Nanobody recognition of an Hpt domain-containing protein

A tyrosine at the end of a helix, flanked by alanine and glycine, marked the modelled binding site on this target, an Hpt domain-containing protein from Gammaproteobacteria. The site also took in a second, hydrophobic helical patch and a loop in which isoleucines mixed with aspartates.

Target sequence: MDANMMIMSSDSDKPIDISDPFARQLMARYLQRRDADISALRNALKETEFEKIRITGHNMFGSGAAYGLDEISRLGQNIEDAAEEGDSARLTGLISDLEHYLKALKIV

Starting nanobody (VHH): QVQLVESGGGLVQPRGSLRLSCAASGFISSIVFTSWYRQAPGKEREMVSTIFVKLGTTNYSDSVKGRFTISRDNAKNTVYLHMNSLKPEDTAVYYCNAYLMSGSPWGQGTQVTVSS

Folding the sequences together gives this model.
């Protein structure tokens, strides 16, 4: 993801334009870390490392709202819950939902 | 909807101080960050300082770093710009801007004039 990505939130379908370069960079780095979480989560699920998955979900849950990305918080909570239950089928779907959401985001 | 009201501008002597206030009302829990901008006559609006309201992270333009401080009073839902060591080149209309995923409202602006 780069600085030209347009962000669409669940509260608004409008593209999001962040004029402040500092704020744009902070947002972009946060989203880059969430992109990296996709392969980390898939690898952890393949190895049935549910505690790693739980911690990642918890961190997403705790951080998404601070960036105005409530969907990341919602997915994080669901990932944490599914990991606590060892529910691999649910986790597969949730990781796919996270990937789809991140790919749909655009920052201009 | 979020509404912003600036206050605290005025006429001040060089090397003086002022505190600007940006009071937010409405759906304030959705604010991600608040910024101060300024616009001098004949110039483009420029960023002065930014605060991420939940993260607490701040940033300053080079022209004000070390002289201005941005802060937030959570109980009053108000962001402050503490301006010290003021210079004539700080003369401008100061605007606050709140960033939300749903939009980025602006206040009406408050005039700061530093006498030469």
């Amino acid at each position: 993801m780069d600085a030209n990505m347009m962000i669409m939130s669940s509260d608004s379908d409008k593209p999001i334009d962040i004029s402040d370069p500092f704020a744009r960079q902070l947002m972009a780095r946060y989203l880059q870390r969430r992109d990296a979480d996709i392969s980390a989560l898939r690898n952890a699920l393949k190895e049935t490392e549910f505690e790693k998955i739980r911690i990642t979900g918890h961190n997403m849950f705790g951080s998404g709202a601070a960036y105005g990305l409530d969907e990341i918080s919602r997915l994080g909570q669901n990932i944490e819950d599914a990991a606590e239950e060892g529910d691999s089928a649910r986790l597969t779907g949730l990781i796919s939902d996270l990937e789809h959401y991140l790919k749909a985001l655009k920052i201009v | 909807q979020v509404q912003l009201v600036e206050s605290g501008g005025g006429l001040v002597q060089p090397r003086g101080s002022l505190r600007l206030s940006c009071a937010a009302s409405g759906f304030i829990s959705s604010i991600v960050f608040t910024s101060w901008y300024r616009q001098a006559p004949g110039k483009e609006r420029e960023m002065v300082s930014t605060i991420f309201v939940k993260l607490g992270t701040t940033n300053y333009s080079d022209s004000v770093k070390g002289r201005f401080t941005i802060s937030r009073d959570n109980a009053k839902n108000t962001v402050y710009l503490h301006m010290n060591s003021l210079k004539p080149e700080d003369t401008a209309v100061y605007y606050c801007n709140a960033y939300l995923m749903s939009g980025s409202p602006w206040g009406q602006g408050t005039q700061v004039t530093v006498s030469s």

All structures and changes in binding described here were computed, and none was measured in the laboratory. Residues are numbered sequentially along each chain, not by an antibody scheme.

In the nanobody's CDR1, V32 lay against target Y67, and F33 against I18 and A23. In CDR2, T50 hydrogen-bonded to target D20, F52 covered F22, A23 and L26, K54 touched A66, L55 met A66 and Y67, and both T57 and N59 touched F22. In CDR3, Y99 rested on target I18, and M101 on I16 and G68. Each design was compared with the reference, the best design so far, beginning with this nanobody.

T50D/Y99W was predicted to bind much more weakly. The model found no reliable placement for it, so its contacts were unknown. An aspartate at binder position 50 would face target D20 with a like charge instead of a hydrogen-bond donor, although that likely cost could not be separated from the effect of a larger ring beside target I18.

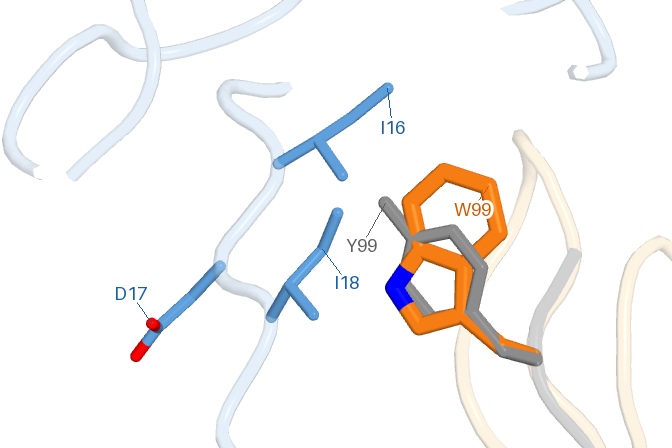
Y99W overlaid on the reference pose near target I16, D17 and I18, with the old side chain gray, the new one orange and target residues blue. The close-ups each come from a single predicted structure, whose polar contacts are dashed; only those that persist from model to model count as bonds in the text.

L55R/S102V was far less likely to bind, by the model, and its position on the target was uncertain. Binder L55 had offered a nonpolar surface to target A66 and Y67, whereas S102 had made no consistent contact. A charge on that patch was a plausible cause, but neither mutation was tested alone.

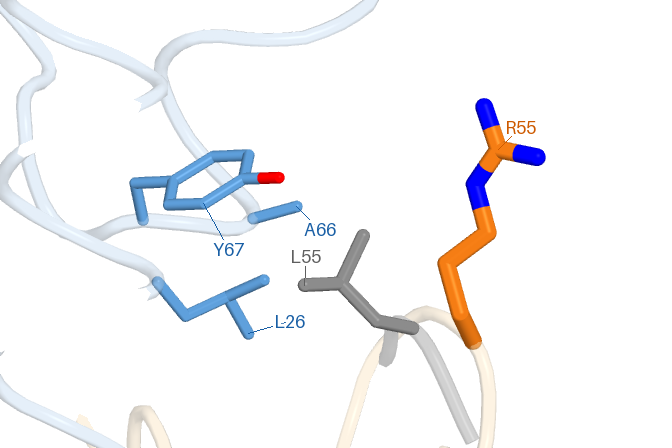
L55R overlaid on the reference pose near target L26, A66 and Y67.

M101V weakened predicted binding. Valine kept the contact with target G68 and touched D11, but lost I16. A short, branched side chain probably filled this stretch of the site less well than the long, flexible methionine.

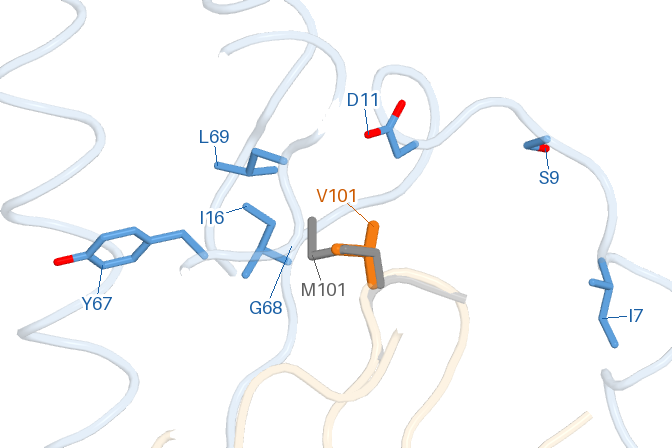
M101V among target residues including D11, I16, G68 and L69.

With V32P, the nanobody was predicted to bind much more weakly, and no dependable complex emerged. Proline restricts the backbone and lacks an amide hydrogen, so it may have distorted CDR1 where valine had met target Y67.

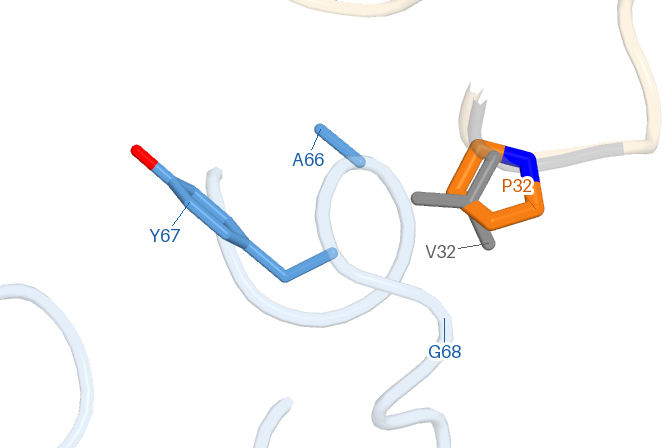
V32P overlaid on the reference pose near target A66, Y67 and G68.

Y99A made binding far less likely in the model. Alanine still touched target I18, but other contacts shifted: binder F33 moved from I18 to L26, and binder F52 lost F22 and A23. A new hydrogen bond from binder Y37 to the backbone of target D20, and added packing of binder T50 on that aspartate, did not compensate. The tyrosine ring may have helped to seat the whole nanobody.

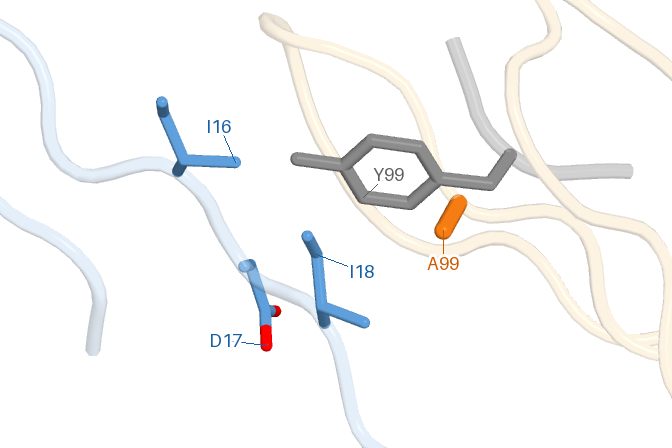
Y99A beside target I16, D17 and I18.

L55H was predicted to bind more weakly. Histidine retained target Y67 but lost A66, suggesting that a flat, polar ring matched this small nonpolar patch less well than leucine.

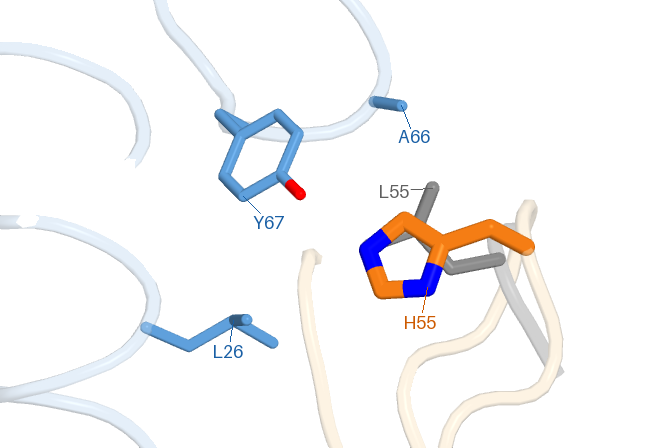
L55H beside target L26, A66 and Y67.

For K54S, the model judged binding less likely. Serine touched target A66 just as lysine had, so the contacts did not explain the decline.

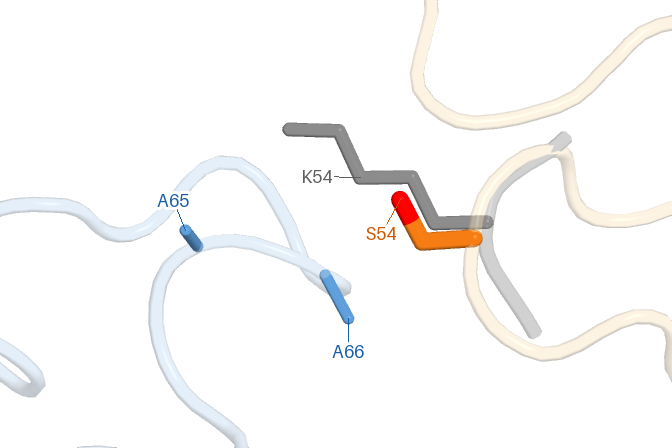
K54S beside target A65 and A66.

L55F/Y99D gave much weaker predicted binding and could not be placed with confidence. It put a carboxylate where tyrosine had covered target I18, and a bulkier side chain where leucine had met A66 and Y67. Either might have disturbed the fit.

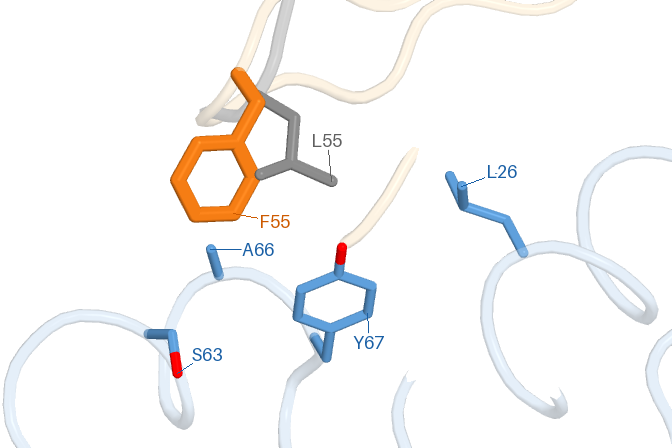
L55F overlaid on the reference pose near target L26, S63, A66 and Y67.

L55F/T57R was much less likely to bind, by the model. Phenylalanine kept target A66 and Y67, and arginine reached L26 as well as F22. Binder T50 and M101 also gained packing on target D20 and L69, respectively. These added contacts left the loss unexplained, and showed that touching more of the target need not improve a design.

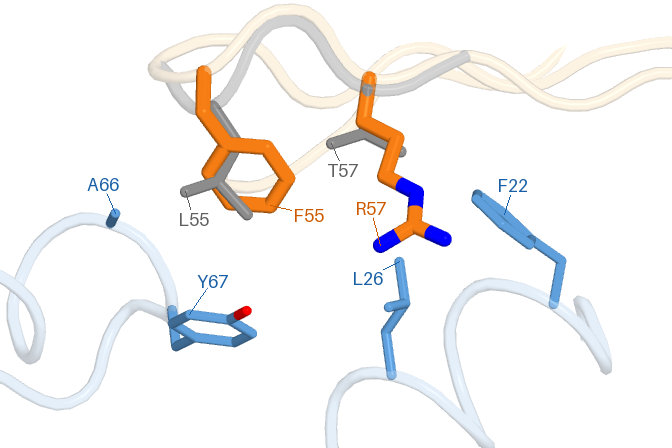
L55F/T57R beside target F22, L26, A66 and Y67.

T57N left predicted binding about the same, and the reference was retained. Asparagine touched target L26 instead of F22, which suggested that binder position 57 could trade one neighbour for the other at little cost.

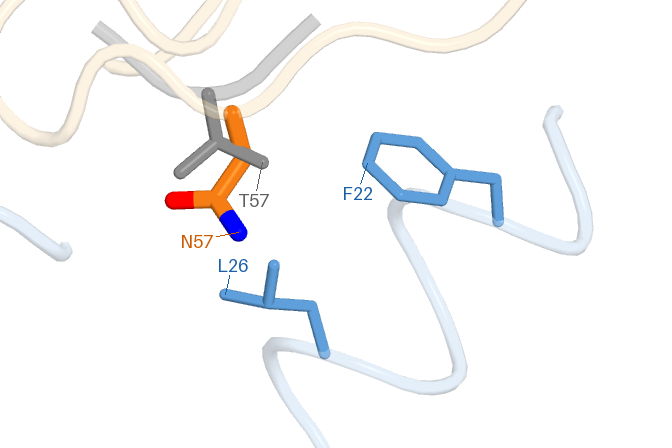
T57N beside target F22 and L26.

Y99M was predicted to bind far more weakly, with no trustworthy arrangement of the two proteins. Together with the alanine result, this implied that a nonpolar side chain beside target I18 was not enough, and that tyrosine's shape or hydroxyl mattered.

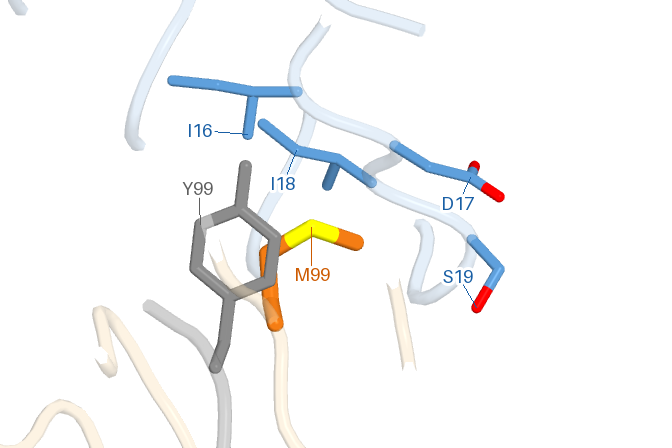
Y99M beside target I16, D17, I18 and S19.

F33M/T50S sharply lowered the modelled likelihood of binding and left the complex unresolved. Methionine removed the ring that had covered target I18 and A23, while serine kept a hydroxyl that might have served D20 but lacked threonine's methyl group. The share of each mutation was unknown.

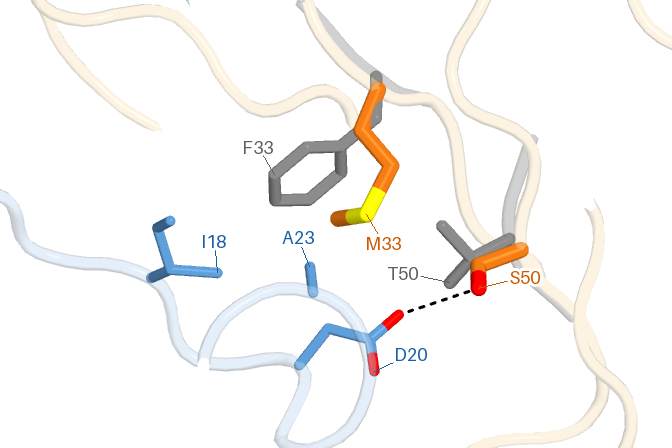
F33M/T50S beside target I18, D20 and A23.

For V32Y/L55S, predicted binding was much weaker, and the model settled on no clear pose. Both original side chains had touched target Y67. Enlarging one while making the other small and polar may have spoiled the fit around that ring.

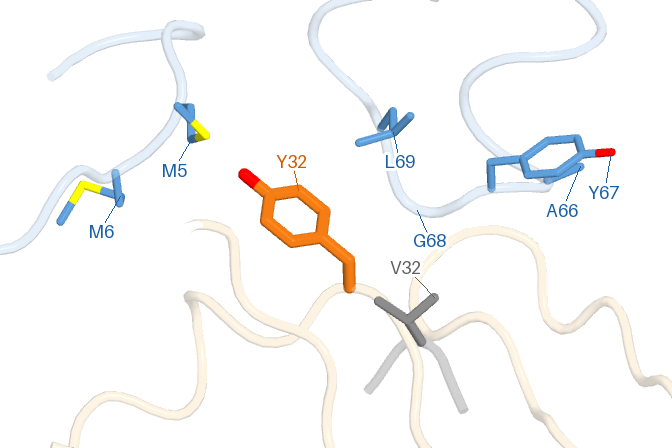
V32Y among target residues including A66, Y67, G68 and L69.

F52Y/S102E was far less likely to bind, by the model, and yielded no reliable contacts. The added hydroxyl may have been poorly accommodated against target F22, A23 and L26, or the glutamate may have been repelled by the site's aspartates. The pair did not distinguish these possibilities.

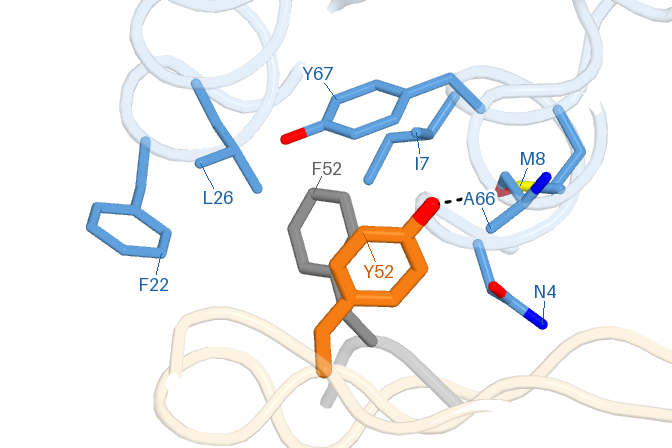
F52Y among target residues including F22, L26, A66 and Y67.

F52M was predicted to bind more tightly and became the reference. Whereas phenylalanine had faced target F22, A23 and L26, methionine lay against A66 and Y67. Binder F33 shifted from target I18 to L26, and binder T50 and M101 gained packing on target D20 and L69, respectively. Those secondary shifts had also appeared in poorer designs, so the flexible methionine's own fit against target A66 and Y67 seemed the likelier source of the gain.

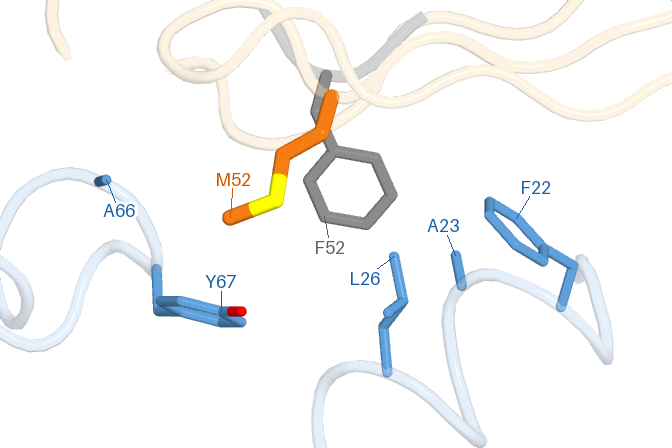
F52M beside target F22, A23, L26, A66 and Y67.

Adding T57Y/M101R to the F52M reference tightened predicted binding, and both mutations were kept. In that reference, binder T57 had touched target F22 and L26, and M101 had touched D11, I16, G68 and L69. Tyrosine retained only L26. Arginine gave up I16 but kept G68 and L69, lay along K14, formed a salt bridge with D11, and hydrogen-bonded to the target backbone at D11, K14 and P15. Its long stem could stand in for methionine while its charged tip engaged a carboxylate and backbone carbonyls. This was an attractive explanation, although neither mutation was isolated.

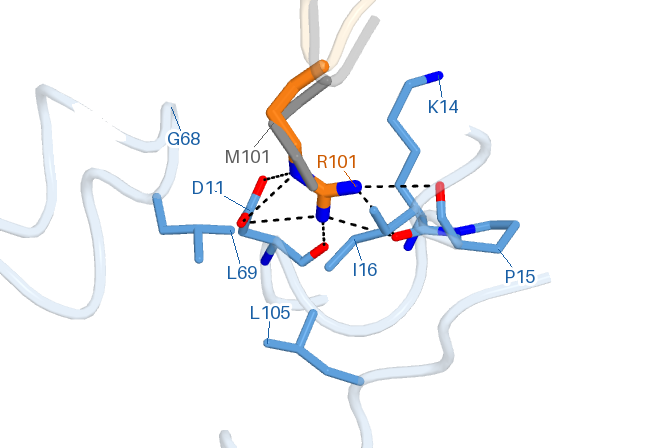
M101R among target D11, K14, P15, I16, G68, L69 and L105.

The best design overall was F52M/T57Y/M101R. It was predicted to bind much more tightly than the starting nanobody, with a confidently modelled interface.

Final nanobody: QVQLVESGGGLVQPRGSLRLSCAASGFISSIVFTSWYRQAPGKEREMVSTIMVKLGYTNYSDSVKGRFTISRDNAKNTVYLHMNSLKPEDTAVYYCNAYLRSGSPWGQGTQVTVSS

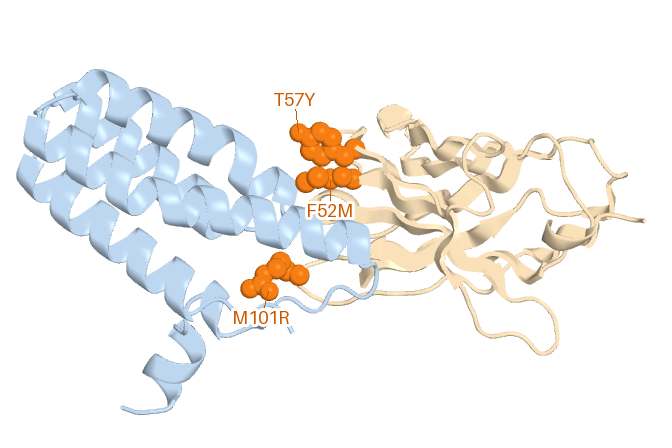
The whole final complex, with the target pale blue, the binder pale orange and the F52M/T57Y/M101R side chains as orange spheres.

The predictions favored a binder that surrounded target A66 and Y67 with nonpolar, non-aromatic side chains, namely V32, M52 and L55, with lysine preferred to serine at position 54. On the other helical patch, binder F33 covered target A23 and L26, N59 met F22, and Y57 met L26, though position 57 allowed some variety. Tyrosine was favored at binder position 99, over target D17 and I18. The polar anchors of the best design were binder T50, hydrogen-bonded to target D20, and a long, positive R101 reaching target D11 and the nearby backbone. Single mutations argued against proline at binder position 32, histidine at 55, alanine or methionine at 99, and valine at 101. Paired mutations cautioned, less specifically, against acidic residues at 50, 99 or 102, tyrosine at 32 or 52, and charged, bulky or small polar replacements for L55.